The target was a bacterial DUF7768 domain-containing protein.

Target sequence: MEKALAYVCCPSDAGKAKMQKYCRKIYELGYVPICPQFGFSPFLNEGEAEDMQAFQRMSHMVLRRCRMVVVCGKEMTGTMNTEISMADRLHIICTTLDGLIRIKEAQ

Starting nanobody, numbered sequentially along the chain: QVQLVESGGGLVQAGGSLRLSCAASGYTYRILDMGWYRQAPGKERELVAGIIWSGDLTYYADSVKGRFTISRDNAKNTVYLQMNSLKPEDTAVYYCAAEAVGGKVKEYWGQGTQVTVSS

In silico complex, binder last:
Amino acid sequence: MEKALAYVCCPSDAGKAKMQKYCRKIYELGYVPICPQFGFSPFLNEGEAEDMQAFQRMSHMVLRRCRMVVVCGKEMTGTMNTEISMADRLHIICTTLDGLIRIKEAQ
Amino acid sequence: QVQLVESGGGLVQAGGSLRLSCAASGYTYRILDMGWYRQAPGKERELVAGIIWSGDLTYYADSVKGRFTISRDNAKNTVYLQMNSLKPEDTAVYYCAAEAVGGKVKEYWGQGTQVTVSS
């Protein structure tokens, strides 16, 4: 069966090392991690308002195509709350990384 | 803050049934999942069953599959654990737990309810 896409929901300032660890763990659990910071930030200029708006729009576009949203870490931001609310409206599964581990270990 | 209150525990003979309830109260939090854990004397706390709030995705420990069913009431922030075909090894304190988001991602636990299954 095709592996499910899992949107990585974490603070944008979590840092590359933490984001890599989240993605690695999600991959090890059998999902395809989707992390907009790795996909979009390298070609967008943080100093440009239009680029930051584009980052947000592209992130929401890929979120809509994911099977789930995975909240990683313990910190919350306004952007993360928006992503969680969007998942709820779209009936996209929303859990935490710990929740995903619990599901895998119970199977 | 979120508060969890369990009910429905008690003494039952082997082969019997019990239904546990866990009511979540508090606001400004979004519950992401809820579940049941148990701890027998001298043992570590173990997962029994859980439900991801969005999408009603359920999961169970192998030891209870086919015998226990977790469910929720959409009109209430309440989860239920229907425990059928109870065995003496199911004897434990059963704890409700929830993971919720607010200012941070936090885990909440109830005080526990005793389930005793006699031979």

No experiment lies behind what follows: structures and binding outcomes alike were computed predictions.

The first mutant combined D33E in CDR1 with K104R in CDR3. The binder's D33 had formed a salt bridge with target R102, and its K104 another with target E75. This variant was predicted to bind the target better, and it became the baseline. Both bridges survived, and E33 added a hydrogen bond to target T95. Longer side chains of the same charge may have reached their partners more easily, though neither change was tested alone.

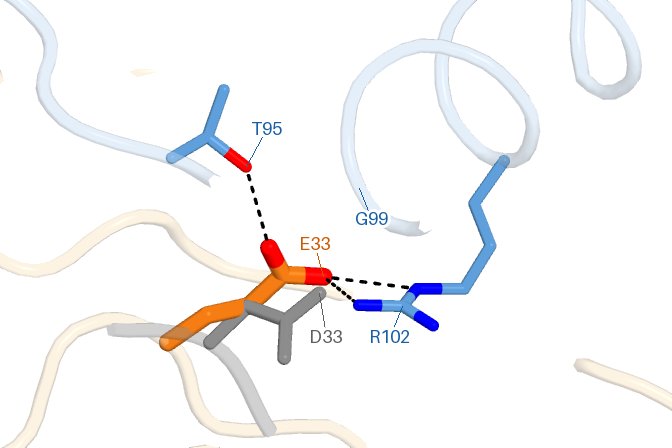
D33E beside target T95, G99 and R102, with the old side chain gray, the new one orange and target residues blue. The close-ups each come from a single predicted structure, whose polar contacts are dashed; the discussion ignores those that don't recur across predictions.

Next came E33G and G103R. The binder's E33 had bonded to target T95 and R102, while its G103 only grazed target M76. Affinity was predicted to stay about the same, so the baseline stood. G33 made no lasting contact, R103 still only grazed M76, and some CDR2 contacts faded. Unless the arginine somehow compensated, the salt bridge at position 33 was dispensable.

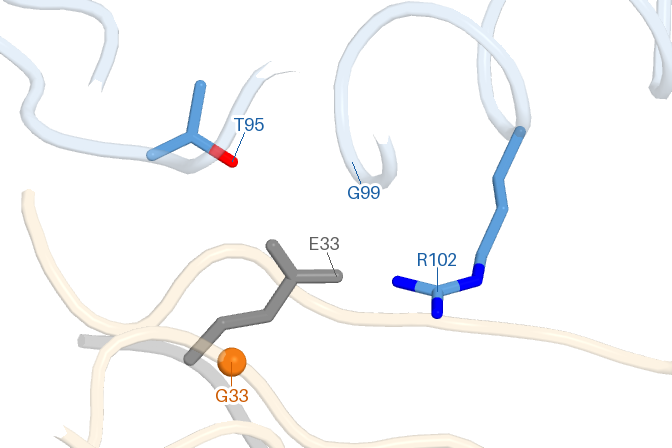
E33G with target T95, G99 and R102.

L32W was paired with S54Q. The binder's L32 had lightly touched target V71, I84, C94 and T96, and S54, in CDR2, had hydrogen-bonded to the backbone of target I92 and C94. The prediction placed this mutant far below the baseline. W32 packed more extensively, but Q54 merely rested on target I93, and binder R30 lost its contacts with target I84 and S85. The added packing apparently could not repay what the larger side chains displaced.

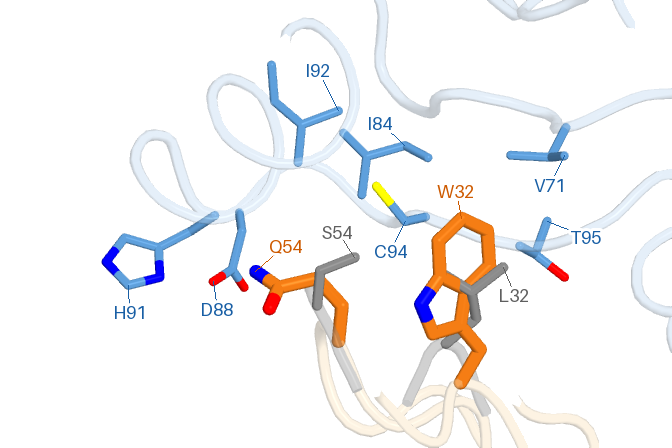
L32W and S54Q among target V71, I84, I92 and C94.

V101M and V105N altered two CDR3 valines. V101 had packed against target M76 and I84; V105 had lain against target K74 and M76, sharing a backbone hydrogen bond with K74. With these changes, the modelled target was engaged far less well. M101 kept only M76, and N105 had no stable contact. A polar amide was probably a poor match for methionine and the hydrocarbon stem of lysine.

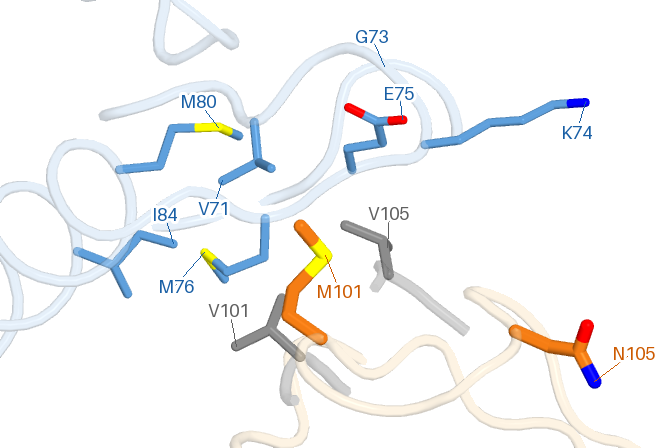
V101M and V105N near target K74, M76 and I84.

The same two valines were then replaced by V101M and V105I. This variant was predicted to bind worse than the baseline, though the drop was smaller than with asparagine. I105 kept the backbone bond and packed against target V71, K74, M76 and T96, while M101 touched both M76 and I84. The two mutants differed only at position 105, so a hydrophobic residue evidently suited it better. The remaining deficit might have come from either change, and several CDR1 and CDR2 contacts were lost.

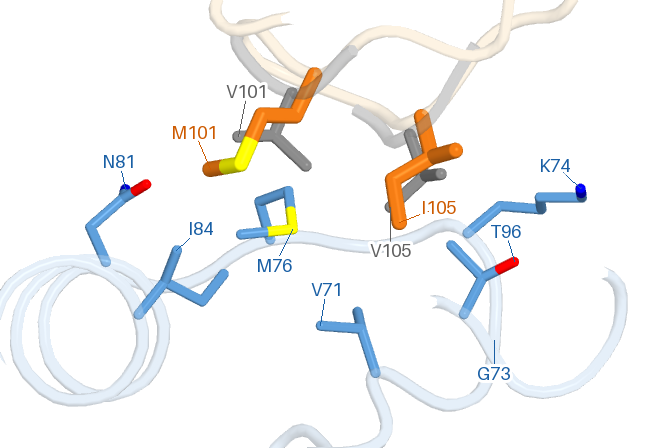
V105I and V101M with target V71, K74, M76, I84 and T96.

E33W and V105D replaced the glutamate bonded to target T95 and R102 and the valine lying on target K74 and M76. Predicted affinity fell sharply. The binder shifted its pose, with W33 against target G99 and R102 and D105 holding nothing steadily. A charge on that nonpolar patch was a plausible cause, although the bulky tryptophan may have contributed.

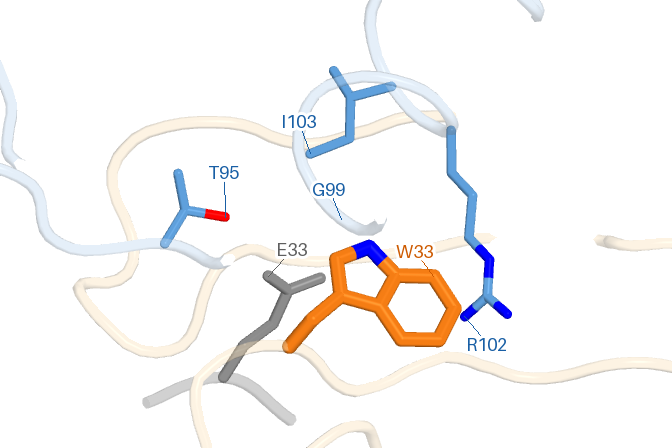
E33W beside target T95, G99, R102 and I103.

Another mutant joined R30S to E33Y, which again removed the glutamate's bonds. The binder's R30 had packed on target I84 and S85, hydrogen-bonded to S85 and formed a salt bridge with target D88. The computed result lay far below the baseline. Y33 settled against target G99, R102 and I103, but S30 barely reached I84. Serine lacked both the length and the charge that arginine had offered this helix, which may account for much of the loss.

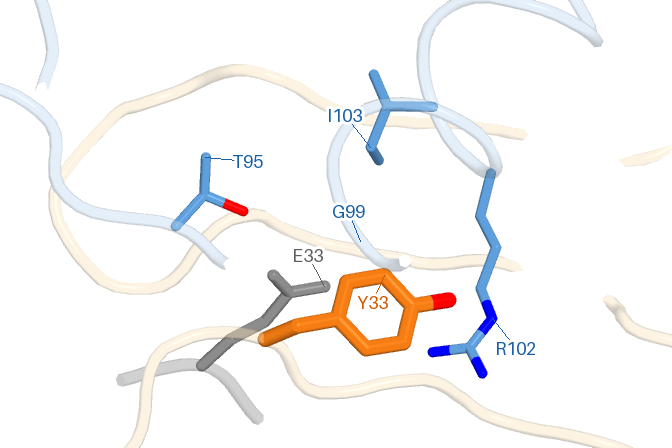
E33Y beside target T95, G99, R102 and I103.

E99D and R104Q were both in CDR3. The binder's E99 had packed against and hydrogen-bonded to target T96 and bridged to target R102, despite the like charge of target D98 nearby; R104 had paired with target E75. The target was predicted to be engaged much more weakly. D99 kept the favorable contacts, whereas Q104 only brushed target K74 and M76. The missing E75 bridge was a likely cause, though the shorter acid may also have pulled the loop out of place.

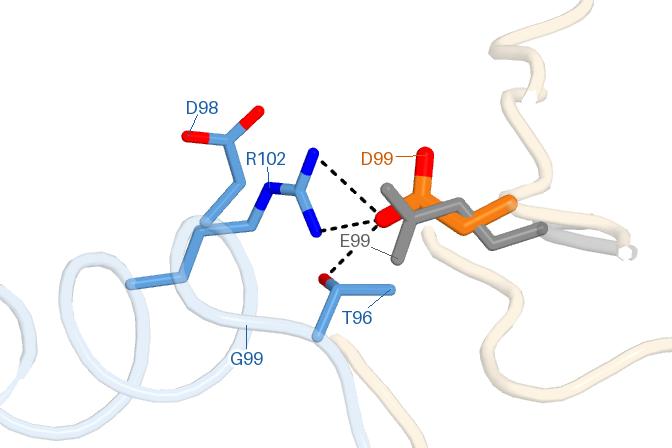
E99D with target T96, D98, G99 and R102.

E99W and R104W put tryptophans in place of the same two partners of target R102 and E75. This variant was expected to bind worse than the baseline. W99 lay on R102 but left target T96, and W104 lay on target K74 and E75. Aromatic packing seemed an inadequate substitute for two salt bridges and a hydrogen bond.

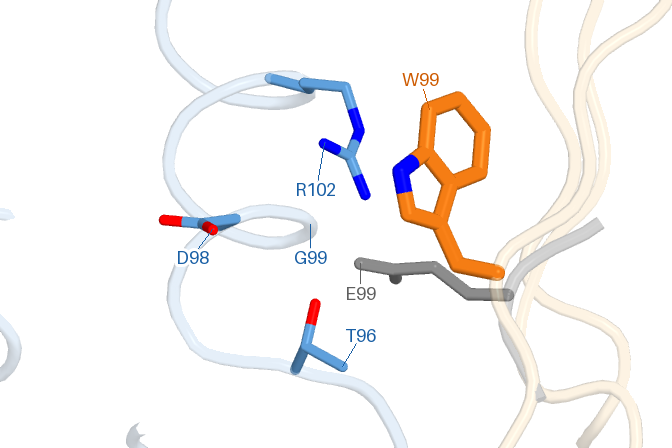
E99W with target T96, D98, G99 and R102.

In CDR2, W53L was combined with L57I. The binder's W53 had made no consistent contact, and L57 had packed against target I93 and I103. Affinity was predicted to increase, and both changes entered the baseline. L53 still made no steady contact and I57 kept only I93. Binder L32 gained packing on target C94 and T95, while a few contacts disappeared, including the E33 bond to T95. The contacts did not clearly explain the gain.

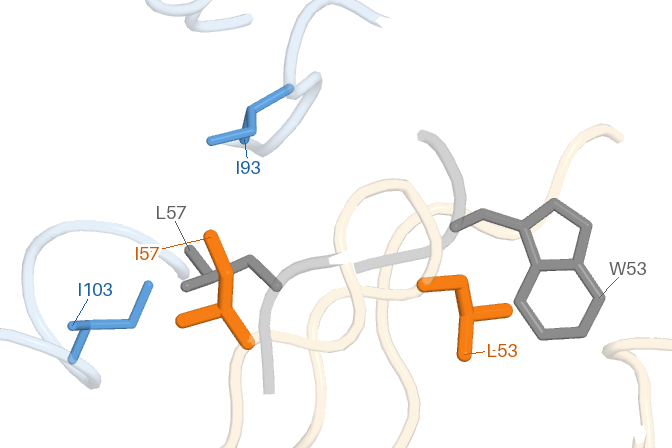
L57I and W53L, with target I93 and I103.

S54W and V105Q replaced two residues bonded to the target's backbone, S54 at C94 and V105 at K74. The prediction put this mutant far beneath the baseline. No reliable pose emerged, so new contacts could not be read. Disturbing both backbone anchors at once may have left the binder unable to settle.

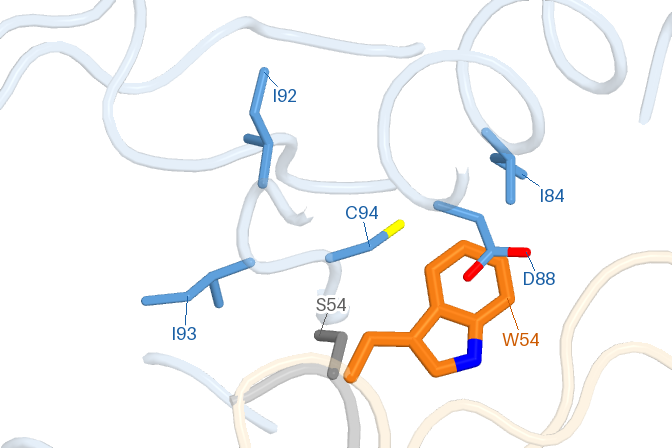
S54W near target I84, D88, I92, I93 and C94.

E33F came with Y59N. The binder's E33 had bridged to target R102, and Y59 had packed along target R102, I103 and A106. In the model, the target was engaged about as well as before, and the baseline was kept. F33 covered target G99, R102 and I103, while N59 hydrogen-bonded to the I103 backbone and still touched A106. Binder E107 picked up a bridge to R102, although R30 lost its bridge to target D88. Gains and losses appeared to cancel.

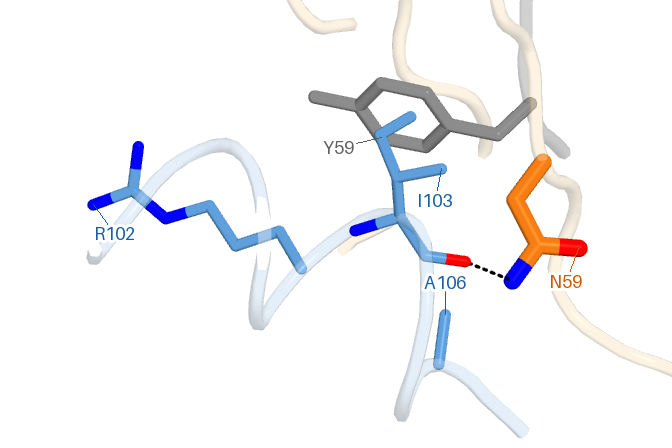
Y59N along target R102, I103 and A106.

S54V and Y59W changed the serine bonded to target C94 and the tyrosine on target R102, I103 and A106. This variant was predicted to bind much worse. V54 touched target D88 and lost the backbone bond, and W59 no longer packed on R102. Valine is small but has no hydroxyl, which hinted that position 54 needed more than compactness, though the tryptophan could have shared the blame.

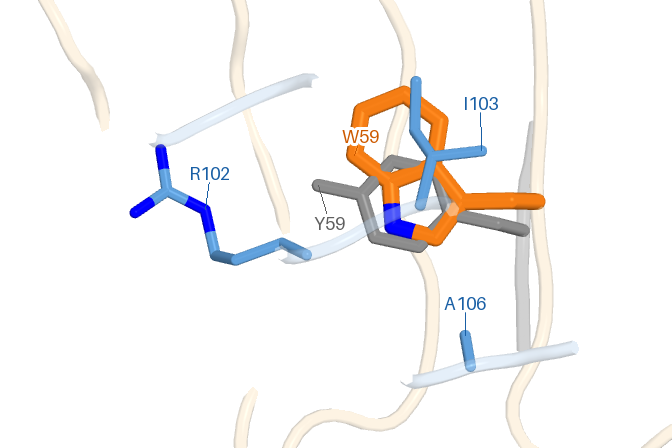
Y59W along target R102, I103 and A106.

T28G in CDR1 was tried with E107F in CDR3. The binder's T28 had no regular partner, and E107 had sat close to the like charge of target D98. Predicted affinity rose, making this the new baseline. G28 remained out of contact, while F107 packed against target R102. Trading a repulsion for a ring against arginine was a plausible reason, but an effect of glycine on loop shape could not be excluded.

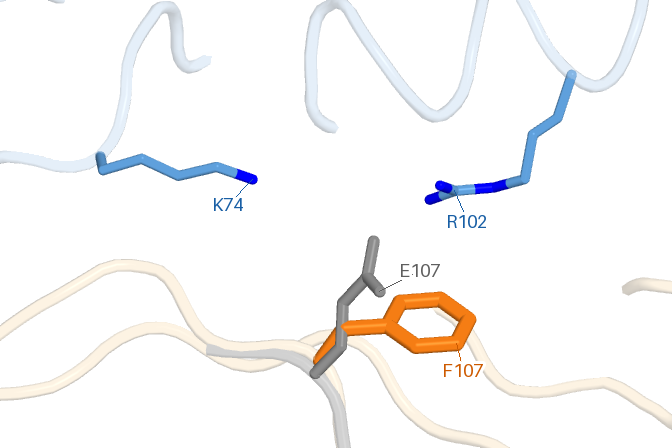
E107F with target K74 and R102.

S54Y was paired with R104P. The binder's S54 had touched target I93 and bonded to the C94 backbone, and R104 had bridged to target E75. The computed outcome fell below the baseline. Y54 packed on target D88 and C94 and bonded to C94 through its own backbone, but P104 scarcely touched target K74. The lost salt bridge, and perhaps proline's rigidity, offered the simplest explanation.

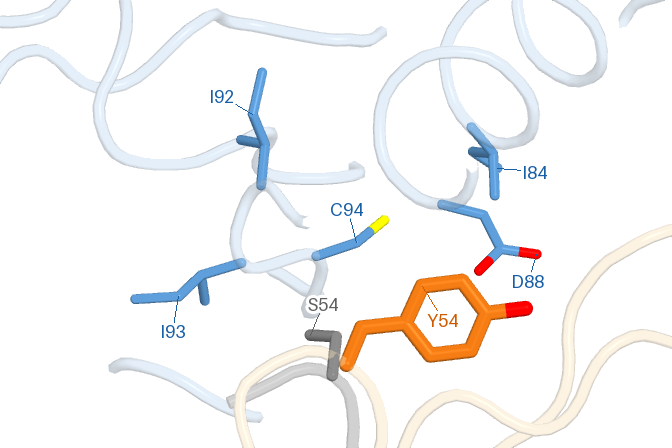
S54Y near target I84, D88, I92, I93 and C94.

E33F returned, now with V105A, replacing the acid paired with target R102 and the valine on target K74 and M76. The target was predicted to be held far less well. F33 packed on target R102 and I103. A105 kept the backbone bond to K74 but lost M76, and binder V101 left target I84. Since E33F had been tolerated in other company, suspicion fell on alanine being too small for this patch.

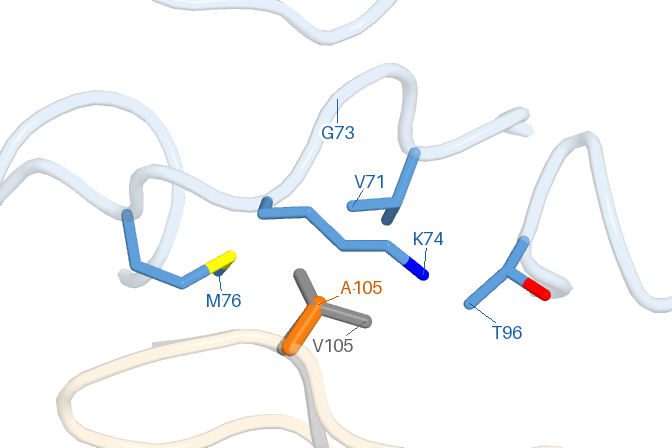
V105A with target V71, K74, M76 and T96.

G103K and R104K replaced the glycine grazing target M76 and the arginine paired with target E75. This variant was expected to bind about equally well, and it was not carried forward. K103 hardly touched M76, and K104 preserved the salt bridge, suggesting that either positive residue could serve there.

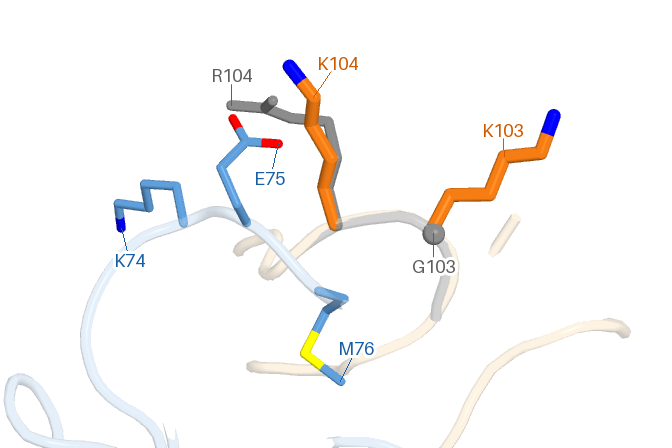
R104K and G103K near target K74, E75 and M76.

The best design overall therefore carried T28G, D33E, W53L, L57I, K104R and E107F. It had a confidently modelled interface and was predicted to bind far better than the starting nanobody.

Final sequence: QVQLVESGGGLVQAGGSLRLSCAASGYGYRILEMGWYRQAPGKERELVAGIILSGDITYYADSVKGRFTISRDNAKNTVYLQMNSLKPEDTAVYYCAAEAVGGRVKFYWGQGTQVTVSS

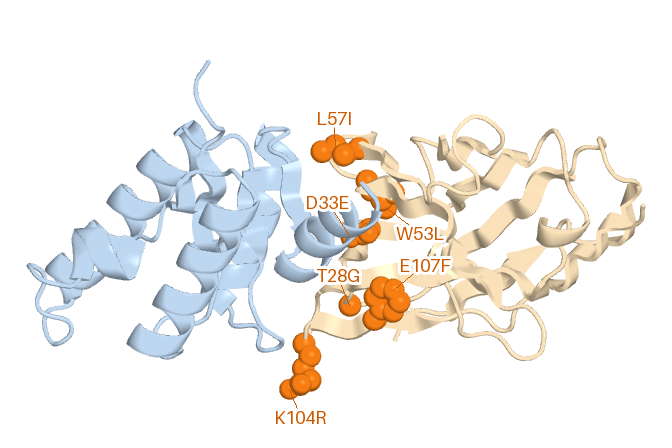
The whole final complex, with the target pale blue, the binder pale orange and side chains that differ from the start as orange spheres.

Although changes always came in pairs, the predictions favored a consistent pattern. In CDR3, they favored valines at binder positions 101 and 105 against target M76, I84 and K74, and arginine or lysine at 104 facing target E75. Around target R102, they favored glutamate at 99, which also bonded to target T96, and phenylalanine at 107. Glutamate at 33 fitted there too, but appeared replaceable.

Elsewhere, the favored binder kept R30 reaching target S85 and D88, and S54 bonded to the backbone of target C94. L32, I52, I57 and Y59 supplied packing from target I93 to A106. The predictions argued against polar, charged or undersized residues at 105, losing the positive charge at 104, and replacing S54, and more tentatively against shortening R30 or E99. Every mutant that introduced tryptophan was predicted to bind worse, so extra bulk was no evident substitute for well-placed polar bonds and a close hydrophobic fit.